Designing a minibinder for a bacterial MaoC-like domain

The surface that the binder covers is a largely hydrophobic patch of strands and neighbouring loops, with a few polar side chains along its border. It belongs to a bacterial MaoC-like domain-containing protein, and the binder is a 65-residue miniprotein. All structures and binding outcomes here are computed predictions, and none comes from an experiment.

Target sequence: MEKPYSTEIENIEDLDKYLGKEIGISKWFNMSQDKVNEFAELTEDKQWIHIDQEKAAKYSPYKKTIAHGFHVLSYASQVVFQTLKINNIALAVNYGLEKVRFPNATPAESKFRGRVSLIKIEKVTGGAKYTFKIIFEVDGEIKPVCVAETISLIYSLPS

Starting binder sequence: SSKNELNLFGDVYIMDPDISNEDLAEVMKIAARQVLKDLGLGDIPIRVTAYKEDGKHRVIIEAVQ

Predicted complex (target, then binder):
Amino acid sequence: MEKPYSTEIENIEDLDKYLGKEIGISKWFNMSQDKVNEFAELTEDKQWIHIDQEKAAKYSPYKKTIAHGFHVLSYASQVVFQTLKINNIALAVNYGLEKVRFPNATPAESKFRGRVSLIKIEKVTGGAKYTFKIIFEVDGEIKPVCVAETISLIYSLPS
Amino acid sequence: SSKNELNLFGDVYIMDPDISNEDLAEVMKIAARQVLKDLGLGDIPIRVTAYKEDGKHRVIIEAVQ
Repeated sequence: MEKPYSTEIENIEDLDKYLGKEIGISKWFNMSQDKVNEFAELTEDKQWIHIDQEKAAKYSPYKKTIAHGFHVLSYASQVVFQTLKINNIALAVNYGLEKVRFPNATPAESKFRGRVSLIKIEKVTGGAKYTFKIIFEVDGEIKPVCVAETISLIYSLPS
Repeated sequence: SSKNELNLFGDVYIMDPDISNEDLAEVMKIAARQVLKDLGLGDIPIRVTAYKEDGKHRVIIEAVQ
């Protein structure tokens, strides 16, 4: 089991050498049933596959309740901040997403984490857009539960 | 917000909490220009003002006409 780790760089230009490489692995997060229920209330998505443990055990193809896919995705920003530390920057903009897929369900009461790679750099005036690929994995499973390409727009301090 | 104020960023992180108002306004203007360019609105002139209110950074981006 690989340990969590992060990449620290001094200047944003140093990030270019990580293109095509993994840059970090977040800590494990717990996807408790309580968290799933809170997200269901917050988003008003109370489908039985998420919140009804008895019905899920009997009728769900997963035989357990599962987290909402967007709940897993919602960890993306924290995962990037946890895995990449850049000194000497002024702003980071959560710009958007390119692609998101949910290849498998995240069972309630599982542990999951994000594995981050830098897959694209687009230079702009005064900064750059960075596309990170985040593979969300569940402890003990090979198949990812979410694959997300996030875009950060990052600006250095003015000289 | 005023009629001229633009809300160009949904989720922005000021990574240097000690950044000066002058530097913050400059970098926010650069970022705003990029967002406008990406939206096909690169011609809109803007003014950016940065200040502190109750110990927190505040930034106003306005269309200039």

In the starting design, which is the first lead, binder residues 11 to 15 run alongside target residues 90 to 94, joined by backbone hydrogen bonds. The binder's first helix lies over the target's L91, V124, L153, Y155 and P158, and its D38 reaches Y95 and K129. Throughout, residues numbered up to 65 are the binder's, and higher numbers are the target's.

1. What happens with D16E/E26K/H57P? Predicted binding stays about the same, so the starting design remains the lead. In its loop, E16 rests against the target's L157, which D16 only grazes, while K26 on the helix loosens the contact with P158. Position 57, in the third strand, has no lasting contact either way, and I30 newly touches T125. These small shifts may cancel, or may each matter little.

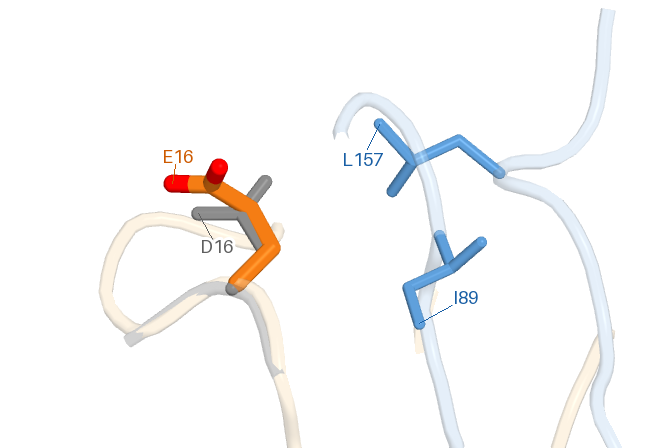
D16E is shown near the target's I89 and L157, with the old side chain gray, the new one orange and target residues blue, as in all the close-ups. These views use one predicted model apiece and draw its polar contacts as dashes; the text follows the consensus of the predictions, so the two can differ.

2. How does L24V/E26T fare? The pair is predicted to impair binding and is dropped. Before the change, L24 brushes the target's L91 and E26 lies against P158; afterwards, the binder cannot be placed reliably. Valine and threonine both branch close to the backbone, which suits a helix poorly, so they may unsettle this one.

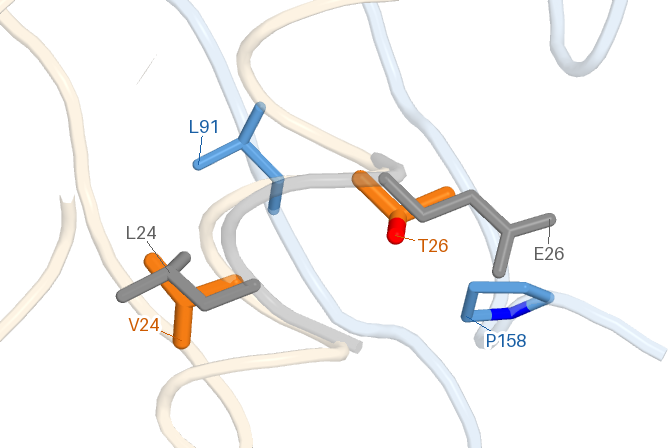
E26T and L24V are shown with the target's L91 and P158.

3. What does A63K do? It is predicted to improve binding, and the variant becomes the current lead. Position 63 lies in the third strand, where neither alanine nor lysine keeps a contact with the target. The contacts do not explain the gain.

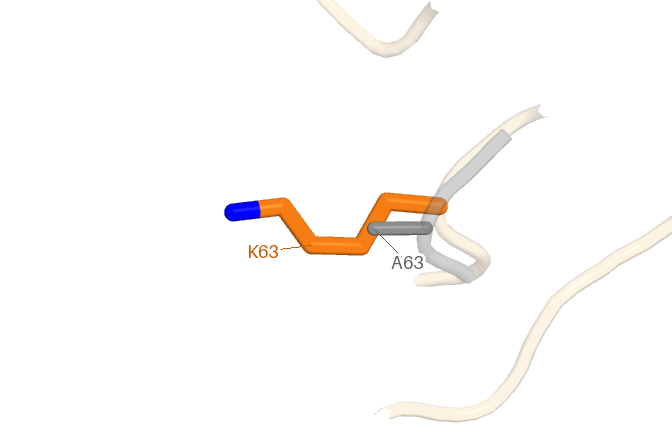
A63K is shown with no target residue close enough to be drawn.

4. What is the effect of D16A? Predicted binding is essentially unchanged, and the lead stays. In the current lead, D16 leans on the target's L157, whereas alanine only skims I89, A90 and L157. The loop appears to need neither the charge nor that contact.

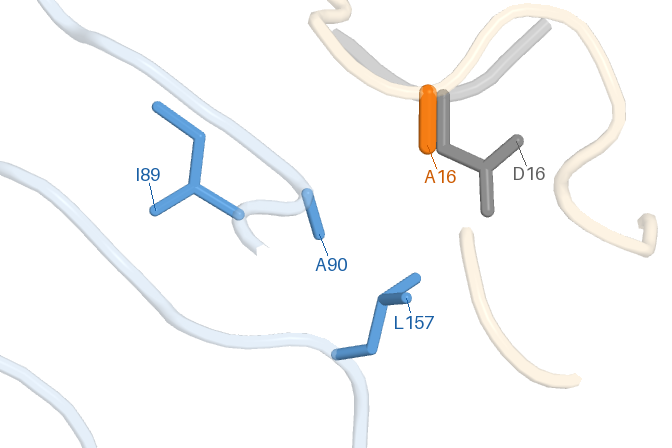
D16A is shown beside the target's I89, A90 and L157.

5. What comes of I14M/E26D/D38T? These replacements are predicted to impair binding severely and are discarded. In the lead, I14 on the first strand touches the target's L91, E26 touches P158, and D38 makes a hydrogen bond to Y95 and a salt bridge with K129. The variant has no dependable bound arrangement. Threonine cannot form that salt bridge, which may contribute, but any of the three replacements could be responsible.

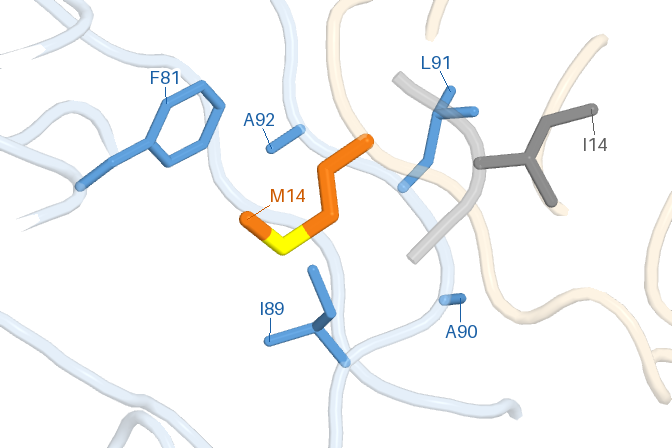
I14M is shown with the target's F81, I89, A90, L91 and A92.

6. How does Y13K/D16A compare with the current lead? It is predicted to leave binding much as it is, and is not adopted. Lysine loses the tyrosine ring's contacts with the target's F81 and A92 but keeps the backbone hydrogen bond to A92. A16 again loosens the contact with L157, and D38 rests less closely on Y95. The ring at strand position 13 therefore seems dispensable.

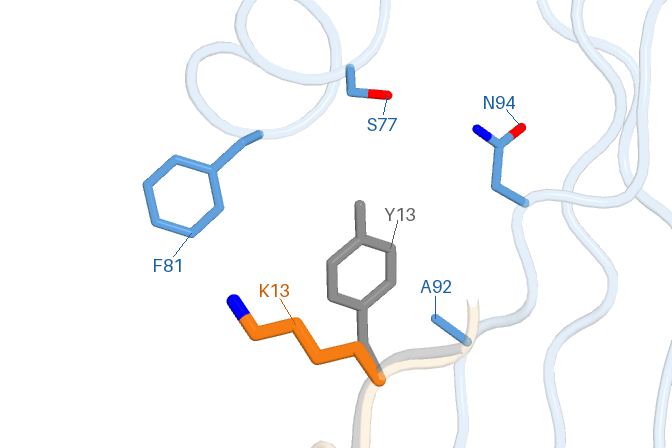
Y13K is shown with the target's S77, F81, A92 and N94.

7. What follows from V12A/M15Q/V27I? A large predicted impairment of binding rules this variant out. In the lead, V12 on the strand covers the target's V93, the loop residue M15 nestles among F81, I89, A90, L91 and A92, and V27 on the helix meets A90, L91 and Y155. No convincing complex emerges for the variant. Shrinking one hydrophobic side chain, making another polar and enlarging a third plausibly spoils the fit, though their shares cannot be separated.

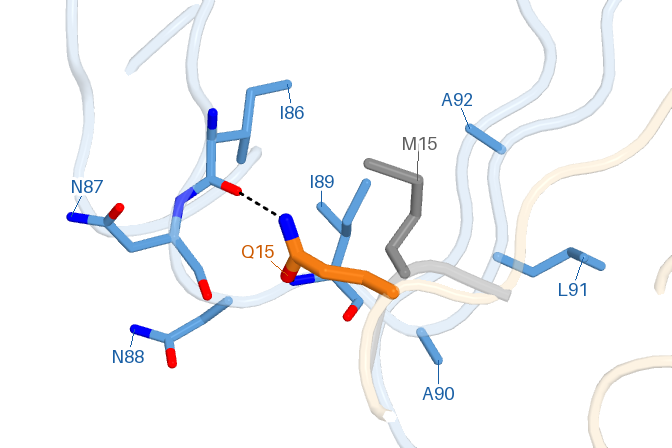
M15Q is shown beside target residues I86 to A92.

8. What about D16A/I30L? Binding is predicted to improve, and both replacements enter the current lead. On the helix, I30 touches only the target's Y155, while L30 also reaches T125 and adds a backbone hydrogen bond to Y155. A16 retains the L157 contact this time. Nearby, V27 trades Y155 for P158, I14 eases away from L91, and D38 rests less closely on Y95. Since D16A alone makes little difference, leucine is the likelier cause, perhaps because its shape suits both the helix and this surface.

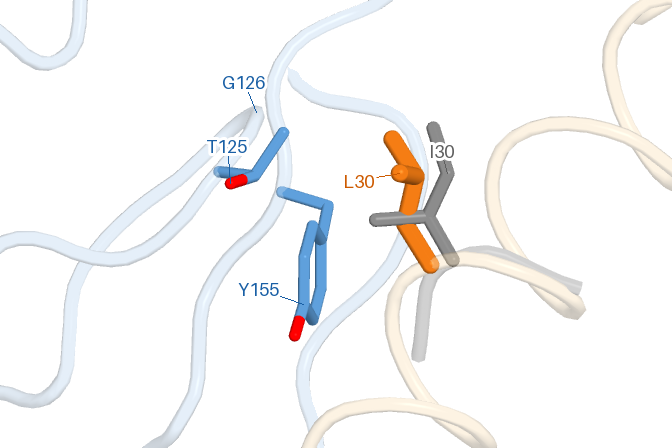
I30L is shown with the target's T125, G126 and Y155.

9. What does D11M change? This replacement is predicted to impair binding, so aspartate stays. Methionine in this loop still touches the target's N94 and keeps the backbone hydrogen bond to it, but the additional hydrogen bond made by aspartate disappears. L30 also loses T125. The amide of N94 probably prefers a polar partner to a greasy one.

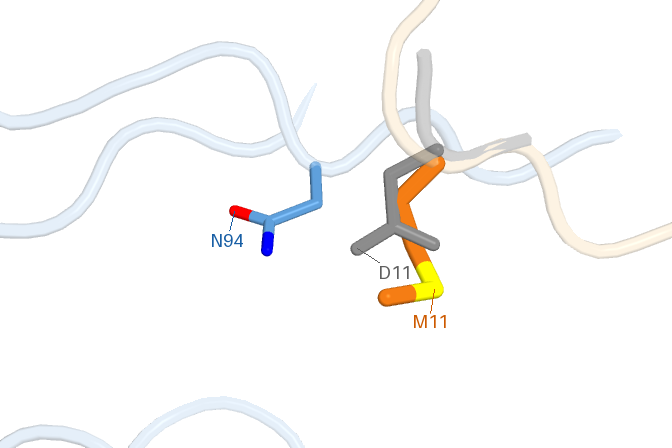
D11M is shown next to the target's N94.

10. How does Y13D/L30A/Q34R turn out? It is predicted to impair binding greatly and is set aside. D13 keeps the backbone bond to the target's A92 but loses the ring's contacts with F81 and A92, and A30 holds Y155 but no longer reaches T125. On the helix, R34 keeps glutamine's contact with V124 and adds L153 and a salt bridge with E122. I14 and D38 also settle back against L91 and Y95. The smaller side chain at 30 or an acid near F81 may outweigh these additions, although arginine itself is not cleared.

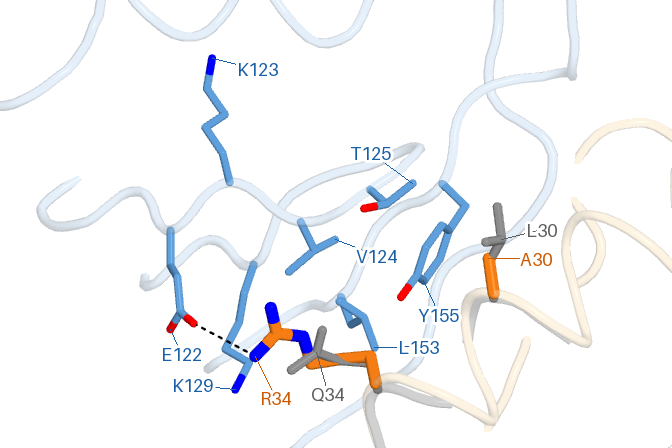
Q34R and L30A are shown with target residues including E122, V124, T125, L153 and Y155.

11. What results from D11E/A31Y/L39R? Together they are predicted to improve binding, and all three are carried into the current lead. E11 preserves aspartate's hydrogen bonds with the target's N94. On the helix, A31 touches only Y155, whereas Y31 spans V93, L153 and Y155. Position 39 has no steady contact before or after. F9 loses V93, and the Y13 side chain leaves A92. A large ring filling hydrophobic space is an appealing explanation, but no variant tests A31Y alone.

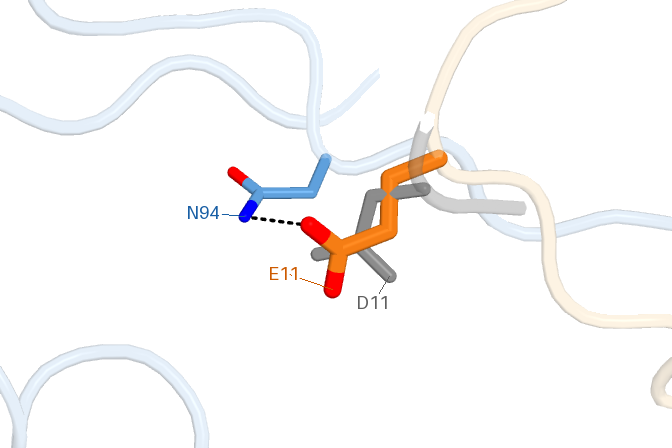
D11E is shown next to the target's N94.

12. What happens with E26R? Predicted binding hardly moves, so glutamate is retained. Arginine lies against the target's P158 just as glutamate does. Proline has no charge to match, which may be why this helix position accepts a long side chain of either sign.

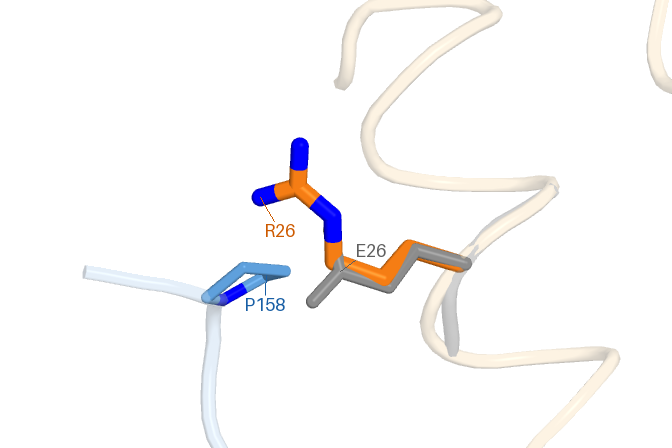
E26R is shown beside the target's P158.

13. How does Y13E/M15E fare? The prediction is that it sharply impairs binding, and the lead is kept. Y13 and M15 provide backbone bonds to the target's A92 and A90, and methionine also lies among I89, A90, L91 and A92. With two glutamates, the binder's position becomes uncertain. Burying charge in methionine's nonpolar niche is probably costly, and E13 may add to the cost.

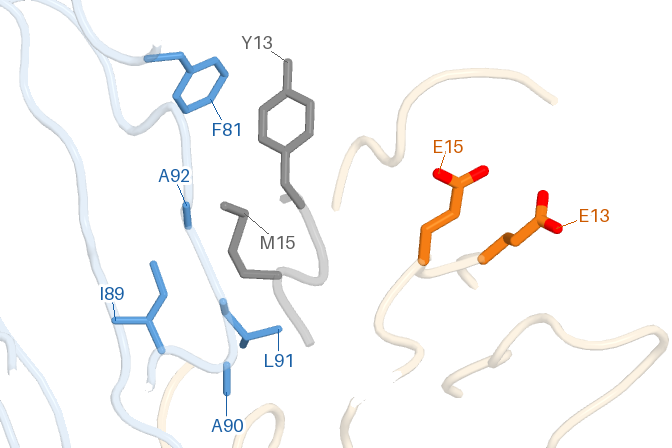
M15E and Y13E are shown on the earlier design's pose, with the target's F81 and I89 to A92.

14. What is the effect of Y13I/I14M/Q34G? Binding is predicted to be heavily impaired, and the variant is dropped. I13 keeps the backbone bond to the target's A92 and now touches A92, V93 and N94. Where I14 only brushes A90 and L91, M14 meets F81 and I89 and bonds to the A92 backbone. V12 loses V93, M15 loses I89, and the backbone bond to A90 passes from M15 to A16. This suggests that the strand slips by about one residue. G34 also gives up V124 and may weaken the helix.

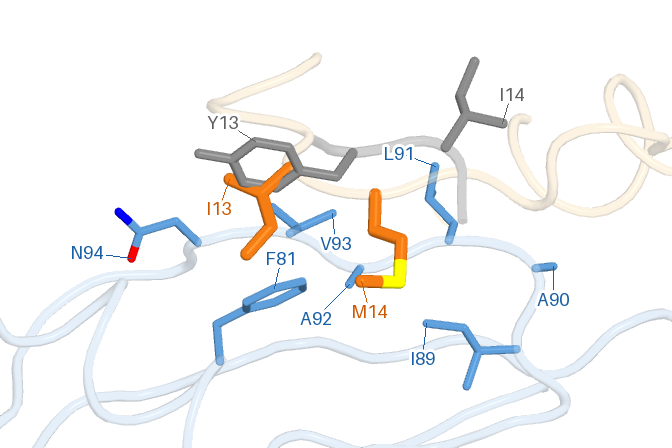
Y13I and I14M are shown with the target's F81 and I89 to N94.

15. What comes of A16G/Y31R? This pair is predicted to impair binding substantially and goes no further. In the lead, A16 only skims the target's I89, A90 and L157, while Y31 covers V93, L153 and Y155. The variant cannot be positioned with confidence. Arginine's charge seems ill suited to that hydrophobic patch, and glycine could also slacken the loop.

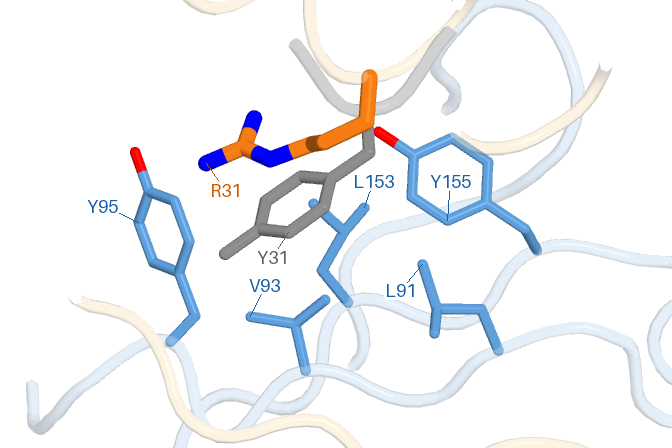
Y31R is shown with the target's L91, V93, Y95, L153 and Y155.

16. How does E11N/E26L/Y31L compare? It is predicted to impair binding, leaving the lead in place. N11 keeps the backbone bond to the target's N94 but loses the additional hydrogen bond, as methionine does. L26 still meets P158, and L31 has the same partners as tyrosine. New contacts of Y13 with A92, A16 with L157 and V35 with Y95 evidently do not compensate. The missing hydrogen bond or the smaller side chain at 31 could account for the loss.

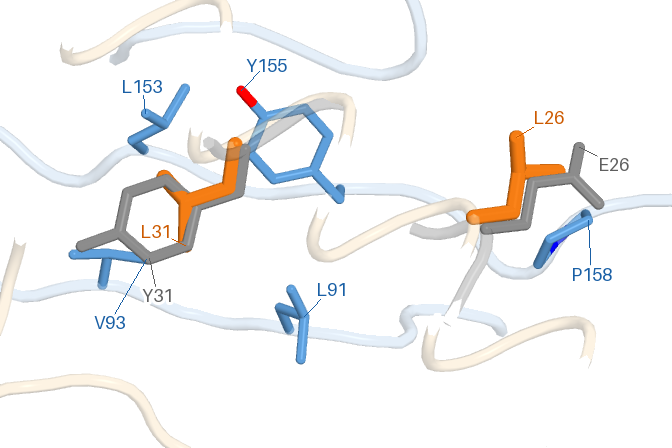
Y31L and E26L are shown with the target's L91, V93, L153, Y155 and P158.

17. What does I14F do? Predicted binding is impaired, so isoleucine stays. Phenylalanine turns a glancing contact into closer ones with the target's I89 and A90, and bonds to the A92 backbone. Y13 now touches A92, V93 and N94, while V12 loses V93 and M15 loses both I89 and its backbone bond to A90. The pattern resembles variant 14, suggesting that a larger side chain here pulls the strand out of alignment.

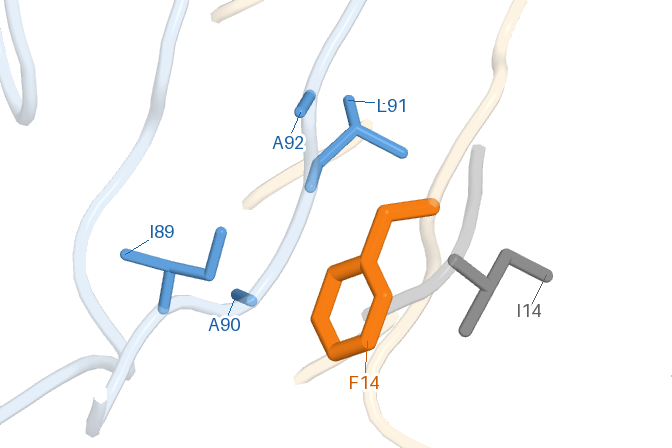
I14F is shown with the target's I89, A90, L91 and A92.

The best design overall is variant 11, which carries D11E/D16A/I30L/A31Y/L39R/A63K. It is predicted to bind far better than the starting design, and its interface is modelled with confidence.

Final binder sequence: SSKNELNLFGEVYIMAPDISNEDLAEVMKLYARQVLKDRGLGDIPIRVTAYKEDGKHRVIIEKVQ

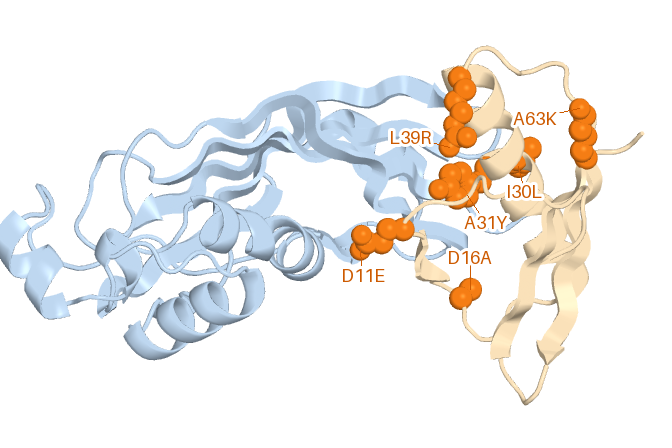
The final complex is shown with the target pale blue, the binder pale orange and the side chains that differ from the start as orange spheres.

What does this target want from a binder? The predictions favor a segment whose backbone pairs with the target's N94, A92 and A90 through binder positions 11, 13 and 15. They favor an acidic side chain at 11 to hydrogen-bond with N94, and isoleucine at 14. The best design also keeps valine at 12 and methionine at 15 against the hydrophobic stretch from I89 to V93.

On the helix, the predictions favor leucine at 30 against T125 and Y155 and, on less direct evidence, tyrosine at 31 over V93, L153 and Y155. V27 and M28 cover L91, Q34 meets V124, and D38 pairs with Y95 and K129, though none of these is tested alone. There is more freedom at 16, which accepts alanine or an acid, at 26, which accepts long charged side chains, and at 13, which accepts lysine.

The predictions argue against larger side chains at 14 and against losing the extra hydrogen bond at 11. From combined replacements only, they also caution against polar residues at 15, acids at 13, arginine at 31 and stripping back the side chains at 30 or 34. Added contacts are no guarantee of better predicted binding, especially when they shift the strand pairing.